Mutational analysis of an antibody Fv designed against a DUF4174 domain-containing protein

Target, a DUF4174 domain-containing protein from Flavobacteriaceae: MGIGTMNSQAQSLGTLKWQNRIIILMDAAGDTQVRNAQLAAFKAVESELQERDLLIFCYNGRQLLNQDLTLSSYKIFGVDELSFQGVILLGKDGGVKLKEPFPVAPQRIFTLIDGMPMRRAELKRSGKH

Starting Fv (VH and VL, each numbered sequentially): VH: EVQLQQSGAELVKPGASVKLSCTASGFTFTSNITHWVKQRPEQGLEWIGRINPKSGETKYDPKFQGKATITADTSSNSAYLQLSSLTSEDTAVYYCSRFRPFIGPAYWGQGTLVTVSA VL: DIQMTQSPSSLSASLGGKVTITCKASQDIDTGLAWYQHKPGKGPRLLIHYASELEPGIPSRFSGSGSGRDYSFSISNLEPEDIATYYCLQVYQLLTFGGGTKLEIK

This is the structural model for those sequences.
């Protein structure tokens, strides 16, 4: 069910602006054990990710991968710091909100997002806060 | 926001070497990699190469192998471009740049003019 | 290595007019392309990334489009401040600039 078939053409991550926040696990160096541990930490809190409209991708230095590590239909460019192994968080405006080496606790991501004006407006609109 | 300040213009003789500097100040979500770009009026812009300041790893366009040497000093947040065995072909404006992640070169220095003249 | 062919090399246009600049890549670069404005004494200024995405603060009279190997950039409603040289840059694999287009306003 989680295949990217709702859009069969390659697209930039910019098409997700104003709909999703994006986590990218940067791991071009091939130390996949640390990356996989980080990914597992996020998978353990899937509902909290979904509540905040978070999508997870992995960058292996060549290609963007979906959360399940299959080749993504989304593309990114402008990656020159290939030795960086860590988490990058993009807000719904496409701006970088966090860049930190692995590991990053999911709660740190959630606390950061929940302090943002757009997130507070979302919670008021939903009536859940 | 990051600002890149480059060293002043250079007038140098053929066969000599010159070392240009680029110093970053300000904010942090840029890539730490510094790129160097050459601009000649008739040739436009050419990518020279880049450096990762933490590891010292460099990458160069093949045209600049042996001509350019890029170094960095993390304590001063500076990168350097050294050009050796200067000829008239090296007369150009040289820019440094840093990437905004997932975008590309977004932060640029003001440029340094190097003039190679007998 | 990827080559970029930019045309024309120079343009002359009237205030309030529209100009279009093209770049052709030697291979498919899948919208990995940016457009820059360059004025003497200053570094290049990023206008558009991913072929068509306008940078914050850049006026909407600047636009870009294209895919595959063929890309175009337009400025409508030309203003005196638009006098500059414009470059495309592919960021798909390393970095390759187009040859540039010098814009004059008569």
């Amino acid at each position: 069910m989680g295949i990217g078939t709702m859009n069969s053409q390659a697209q930039s991550l910019g098409t997700l602006k104003w709909q999703n926040r994006i986590i990218i696990l940067m791991d071009a160096a091939g130390d996949t054990q640390v990356r996989n541990a980080q990914l597992a930490a996020f998978k353990a809190v899937e509902s909290e990710l979904q509540e905040r409209d978070l999508l997870i991708f992995c960058y292996n230095g060549r290609q963007l991968l979906n959360q399940d590590l299959t080749l993504s239909s989304y593309k990114i460019f402008g990656v020159d710091e290939l030795s960086f192994q860590g988490v990058i968080l993009l807000g719904k405006d496409g701006g970088v909100k966090l860049k930190e080496p692995f590991p990053v606790a999911p709660q740190r991501i959630f606390t950061l997002i929940d302090g943002m004006p757009m997130r507070r407006a979302e919670l008021k609109r939903s009536g859940k806060h | 926001e990051v600002q890149l300040q480059q060293s002043g213009a250079e007038l140098v003789k053929p066969g000599a070497s010159v070392k240009l500097s680029c110093t970053a100040s300000g904010f942090t979500f840029t890539s730490n990699i510094t790129h160097w770009v050459k601009q000649r009026p008739e040739q436009g812009l050419e990518w020279i190469g880049r450096i990762n300041p933490k590891s010292g790893e460099t990458k160069y366009d093949p045209k600049f192998q042996g001509k350019a040497t890029i170094t960095a000093d993390t304590s001063s947040n500076s990168a350097y471009l050294q050009l050796s065995s200067l000829t008239s072909e090296d007369t150009a404006v040289y820019y440094c740049s840093r990437f905004r992640p997932f975008i590309g070169p977004a932060y640029w220095g003001q440029g340094t003019l190097v003039t190679v003249s007998a | 290595d990827i080559q970029m062919t930019q045309s024309p090399s120079s343009l002359s246009a009237s205030l309030g007019g529209k100009v279009t600049i093209t770049c052709k890549a030697s291979q498919d670069i899948d919208t990995g392309l940016a457009w820059y404005q360059h004025k003497p004494g200053k570094g290049p200024r990023l206008l558009i990334h991913y072929a068509s995405e306008l940078e914050p603060g850049i006026p909407s009279r600047f636009s870009g489009s294209g895919s595959g190997r063929d890309y175009s950039f337009s400025i409508s409603n030309l203003e005196p401040e638009d006098i500059a040289t414009y470059y495309c840059l592919q960021v798909y694999q390393l970095l390759t600039f187009g040859g540039g287009t010098k814009l004059e306003i008569k």

All structures and binding outcomes here are computed predictions, with no experimental measurement behind them.

1. VH R100Q replaces a CDR-H3 arginine that only grazes target Gly78. Predicted affinity is far lower than for the starting design, which remains the running best. The variant cannot be placed reliably on the target, a loss that so slight a contact does not explain.

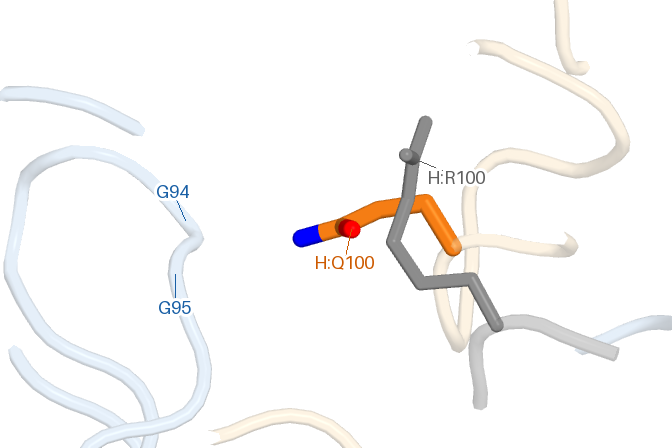
VH R100Q near target Gly94 and Gly95, with the old side chain gray, the new one orange and target residues blue. Only one of the repeated predictions is pictured each time, with dashes for its possible hydrogen bonds; the text follows the consensus of the predictions, so the two can differ.

2. VL T31G removes a CDR-L1 side chain that hydrogen-bonds to target Lys75. Predicted affinity is essentially unchanged, and the mutation is not kept. Gly31 merely brushes target Phe77, so the hydrogen bond appears dispensable.

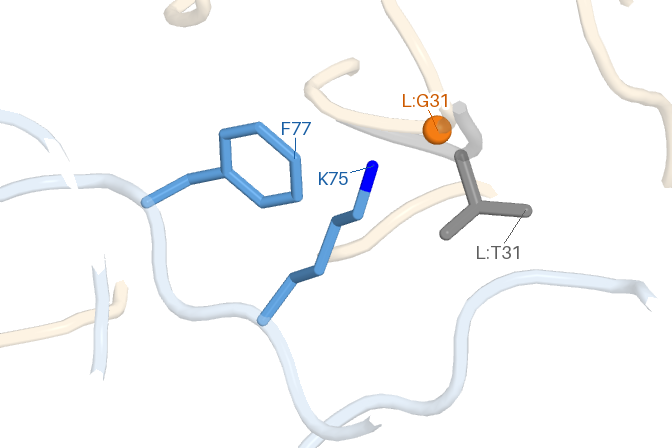
VL T31G with target Lys75 and Phe77.

3. VH N52Y and G104R alter a CDR-H2 asparagine hydrogen-bonded to target Ser83 and a CDR-H3 glycine lightly touching target Gly78. By the model, this variant is much less likely to bind. No dependable complex emerges; either larger side chain could crowd the interface.

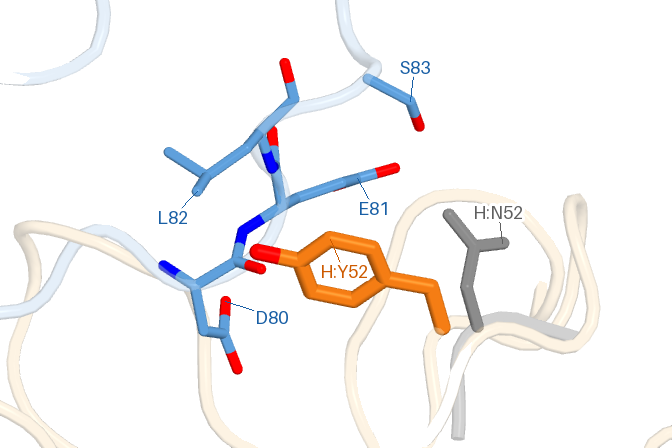
VH N52Y overlaid on the earlier pose, with target Asp80 to Ser83.

4. VH F29I and I103E change a CDR-H1 ring resting on target Val96, Lys97 and Leu98, and a CDR-H3 residue skimming target Phe77 and Gly78. The pair greatly underperforms in silico. Its binding mode is unresolved, perhaps through lost ring packing or a charge brought near a nonpolar surface.

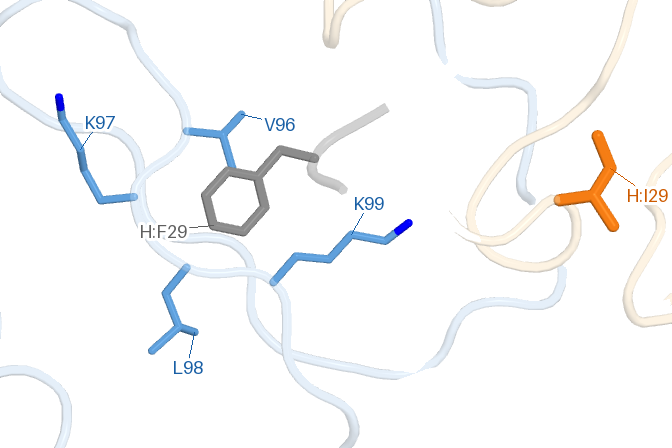
VH F29I overlaid on the earlier pose, with target Val96 to Lys99.

5. VH T30R and R50D replace a threonine at the edge of target Lys99 and a CDR-H2 arginine hydrogen-bonded to the backbone of target Asp80. The variant is predicted to bind far more weakly, with no clear placement. Each mutation could set like charges together, and their effects cannot be separated.

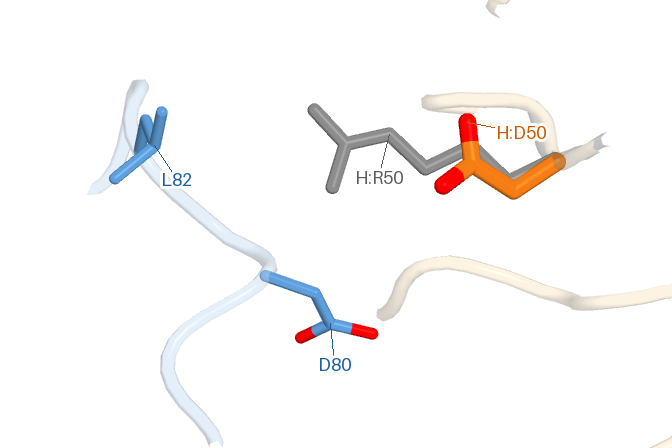
VH R50D overlaid on the earlier pose, with target Asp80 and Leu82.

6. VL D30W and G32N alter CDR-L1, where Asp30 makes a salt bridge and a backbone hydrogen bond with target Lys75, and Gly32 grazes target Phe77. Together they are expected to reduce affinity sharply. The new contacts are uncertain, but lost charge pairing and added bulk are plausible causes.

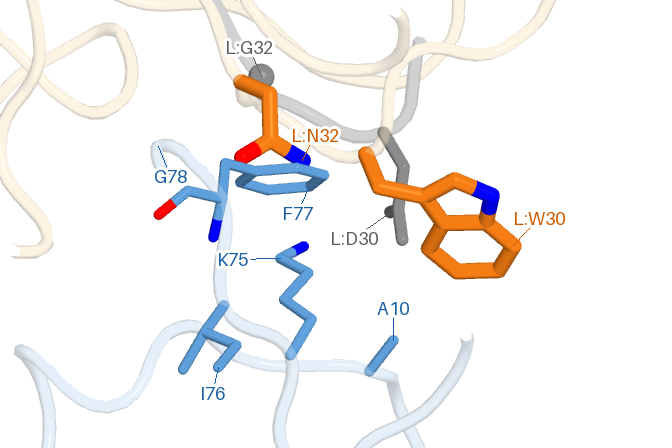
VL D30W and G32N overlaid on the earlier pose, with target Ala10 and Lys75 to Gly78.

7. VH S31D is combined with VH F102H. Ser31 hydrogen-bonds to target Asp80, while Phe102 in CDR-H3 nestles among target Ile24, Met26, Ile76, Val79, Ile88 and Leu90 and pairs its backbone with that of target Gly78. Predicted affinity is much lower, and no credible complex forms. Histidine probably suits this hydrophobic pocket poorly, and the new aspartate may repel Asp80.

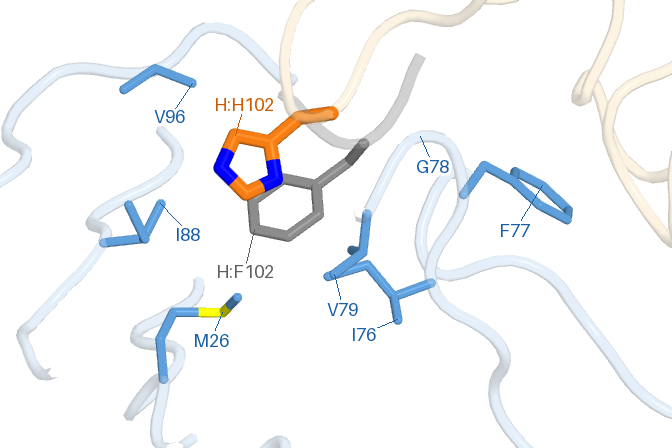
VH F102H among target Met26, Ile76, Val79, Ile88 and Val96.

8. VH F99D replaces a CDR-H3 ring lying against target Gly78 and Asp80. The model finds binding far less likely and settles on no reliable arrangement. A carboxylate would both forfeit the ring's packing and face the negative charge of Asp80.

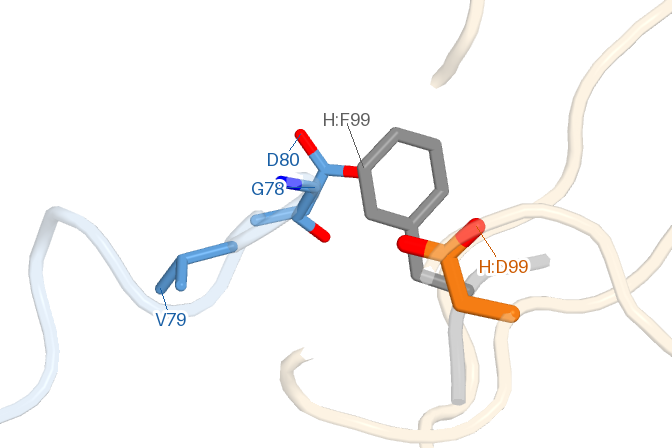
VH F99D with target Gly78, Val79 and Asp80.

9. VL T31Y and E53L replace residues hydrogen-bonded to target Lys75 and Ser12, respectively. The variant is predicted to bind more tightly and becomes the running best. Tyr31 lies against target Gly14 and Lys17, and Leu53, in CDR-L2, against target Asp93. The Fv also shifts: VH Ser31 trades its bond to target Asp80 for a backbone pairing with target Leu82, VH Ile33 and Asn52 close onto that leucine, and VH Phe29 leaves target Val96 and Lys97. Better packing across both chains may explain the gain, which cannot be assigned to either mutation alone.

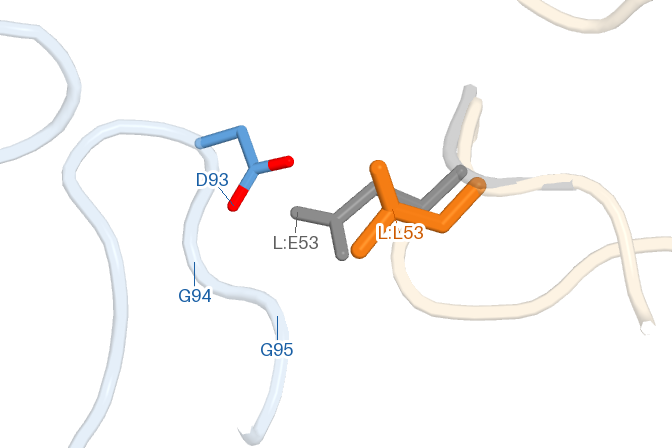
VL E53L with target Asp93 to Gly95, the old binder overlaid on the new pose.

10. VH N32D and VL Y92F change an asparagine hydrogen-bonded to target Glu81 and a CDR-L3 tyrosine contacting target Lys75 and Phe77. In silico, the variant underperforms the running best by a wide margin. Asp32 sits close to Glu81, Phe92 retains only Phe77, and the Fv shifts, recovering some starting contacts but losing those gained at target Leu82. Repulsion between carboxylates is a likely cause, though the missing hydroxyl may contribute.

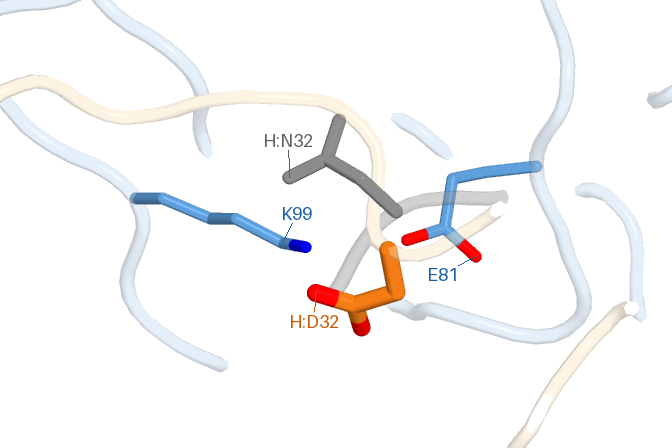
VH N32D with target Glu81 and Lys99, the old binder overlaid on the new pose.

11. VL D30Y replaces an aspartate that now hydrogen-bonds to target Ser12 and the Gly14 backbone and touches target Phe77. Predicted affinity is lower. Tyr30 rests on target Ser12 and Thr15 without those bonds, and VH Asn32 loses its bond to target Glu81. A small hydrogen-bond acceptor seems to fit better here than a ring, consistent with variant 6.

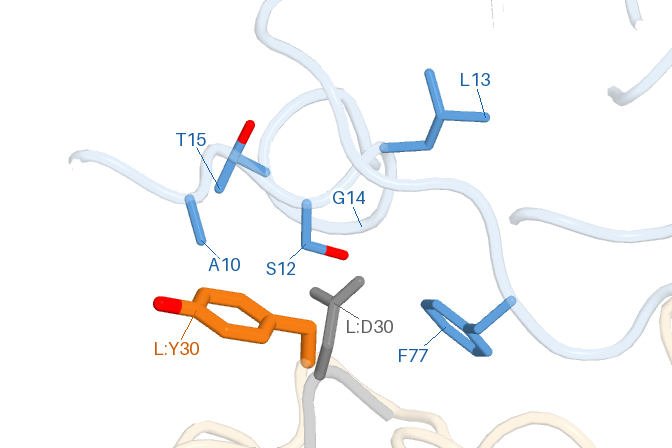
VL D30Y with target Ser12 to Thr15 and Phe77.

12. VL G32W and Y92E replace the glycine just reaching target Phe77 and the tyrosine against target Lys75 and Phe77. This pair is expected to reduce affinity. Trp32 meets Phe77 and hydrogen-bonds to target Ser12, but VL Asp30 loses its own Ser12 bond, Glu92 lacks the Lys75 contact, and VH Asn32 releases target Glu81. The new contacts may not repay those lost.

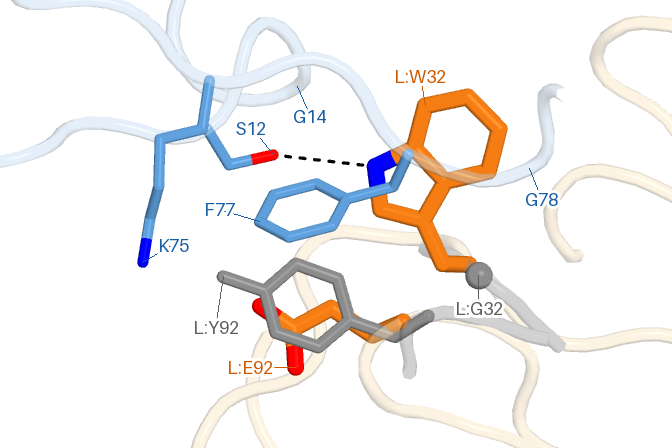
VL G32W and Y92E with target Ser12, Lys75 and Phe77.

13. VL V91F enlarges a CDR-L3 residue in contact with target Phe77. The variant outperforms the running best in silico and takes its place. Phe91 covers both Phe77 and target Gly78; elsewhere, VH Lys54 gains a hydrogen bond to the backbone of target Leu82, while VL Tyr50 leaves target Lys17. The ring probably fills space that valine leaves open.

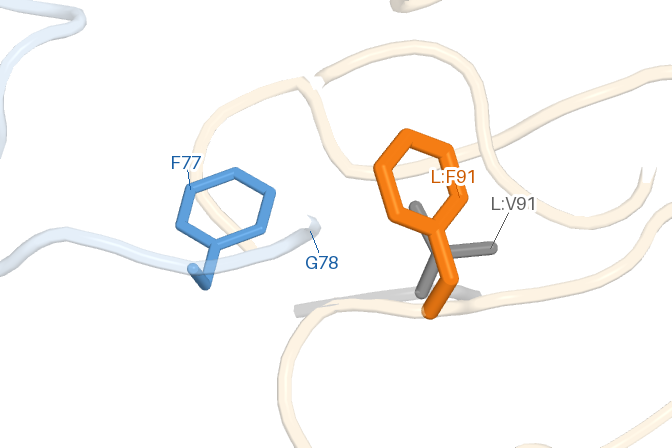
VL V91F with target Phe77 and Gly78.

14. VH F99E replaces the ring that still rests on target Gly78 and Asp80. Binding is predicted to be far weaker, with no trustworthy geometry. Glutamate's longer reach does not avoid the loss seen with aspartate, suggesting that acids are poor substitutes for a ring beside Asp80.

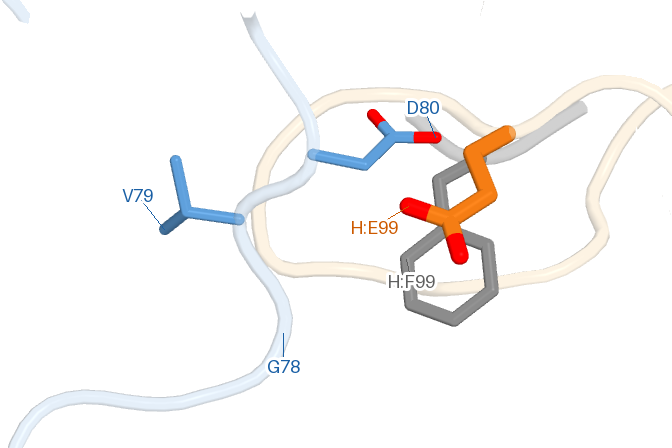
VH F99E overlaid on the earlier pose, with target Gly78 to Asp80.

15. VH F102L and VL Y50D change the phenylalanine in the target's hydrophobic pocket and a CDR-L2 tyrosine against target Gly94. The variant is much less likely to bind, by the model, and its position is undetermined. Leucine may underfill the pocket, or aspartate may be a poor replacement for the tyrosine's packing surface.

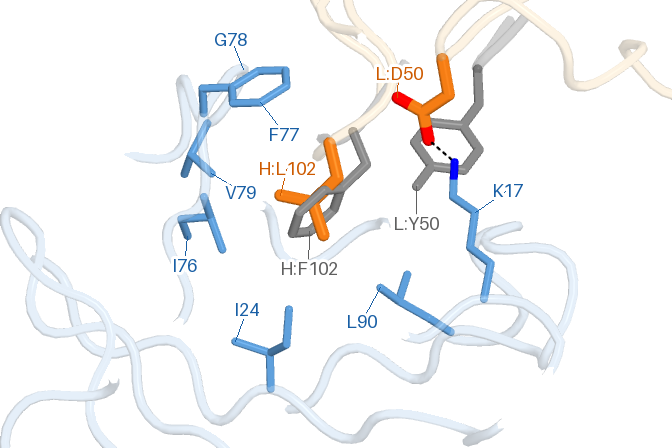
VH F102L and VL Y50D with target Lys17, Ile24, Ile76 to Val79 and Leu90.

16. VH S31M lengthens the CDR-H1 residue whose backbone pairs with that of target Leu82. Predicted affinity falls steeply, and no convincing complex results. Although the bond involves only main-chain atoms, methionine may be too large to allow the close approach it needs.

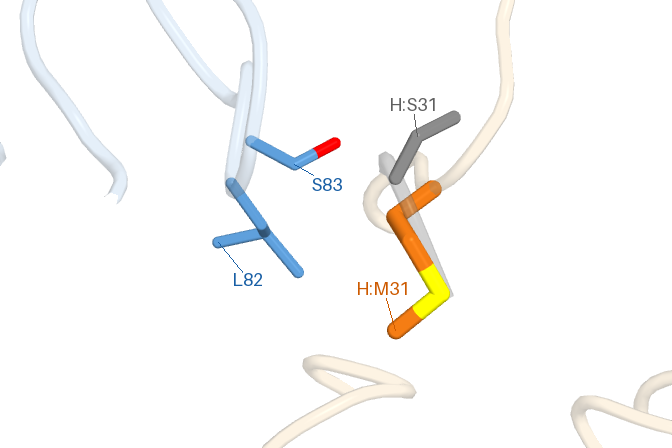
VH S31M overlaid on the earlier pose, with target Leu82 and Ser83.

17. VL S52E replaces a CDR-L2 serine in marginal contact with target Lys17. The variant performs about as well as the running best in silico and is not kept. Glu52 forms a salt bridge with Lys17, whose benefit may be offset by the cost of desolvating and ordering two flexible side chains.

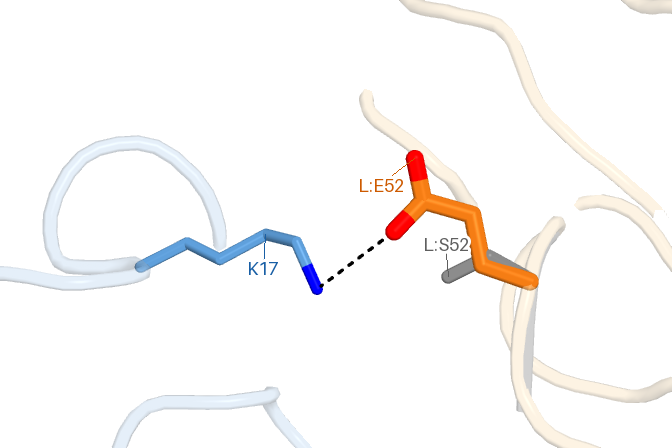
VL S52E with target Lys17.

The overall best is variant 13, which carries VL T31Y, E53L and V91F. Its interface is modelled with confidence, and it is predicted to bind far more tightly than the starting Fv.

Final Fv: VH: EVQLQQSGAELVKPGASVKLSCTASGFTFTSNITHWVKQRPEQGLEWIGRINPKSGETKYDPKFQGKATITADTSSNSAYLQLSSLTSEDTAVYYCSRFRPFIGPAYWGQGTLVTVSA VL: DIQMTQSPSSLSASLGGKVTITCKASQDIDYGLAWYQHKPGKGPRLLIHYASLLEPGIPSRFSGSGSGRDYSFSISNLEPEDIATYYCLQFYQLLTFGGGTKLEIK

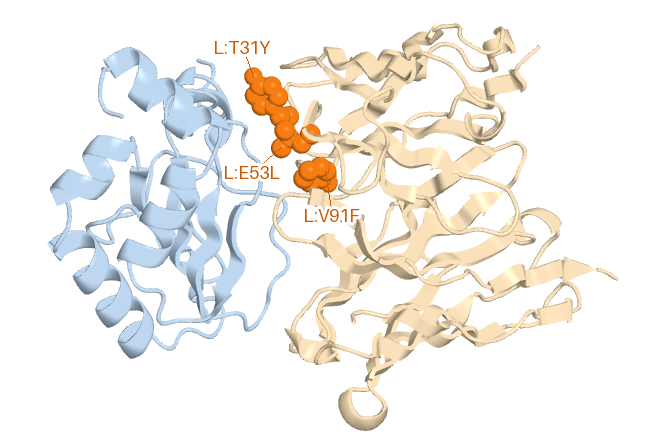
The final complex, with the target pale blue, the binder pale orange and side chains that differ from the start as orange spheres.

The predictions favor an aromatic core around target residues 75 to 80. VH Phe102 fills the pocket of target Ile24, Ile76, Val79, Ile88, Leu90 and Val96 while pairing with the Gly78 backbone, although its replacements are tested only alongside other mutations. VH Phe99 covers target Gly78 and Asp80, and VL Phe91 and Tyr92 meet target Phe77.

On one flank, the model favors small or neutral polar residues in CDR-H1, with VH Ser31 against the backbone of target Leu82 and VH Asn32 bonded to target Glu81. On the other, it favors a compact hydrogen-bond acceptor, VL Asp30, at target Ser12 to Gly14, together with the packing pair VL Tyr31 and Leu53.

The predictions argue against acidic residues facing target Asp80 or Glu81, smaller or more polar replacements for the core rings, and bulk at VH 31 or VL 30. Added packing accompanies both predicted gains, whereas removing a peripheral hydrogen bond at VL 31 or adding a salt bridge at VL 52 makes little difference.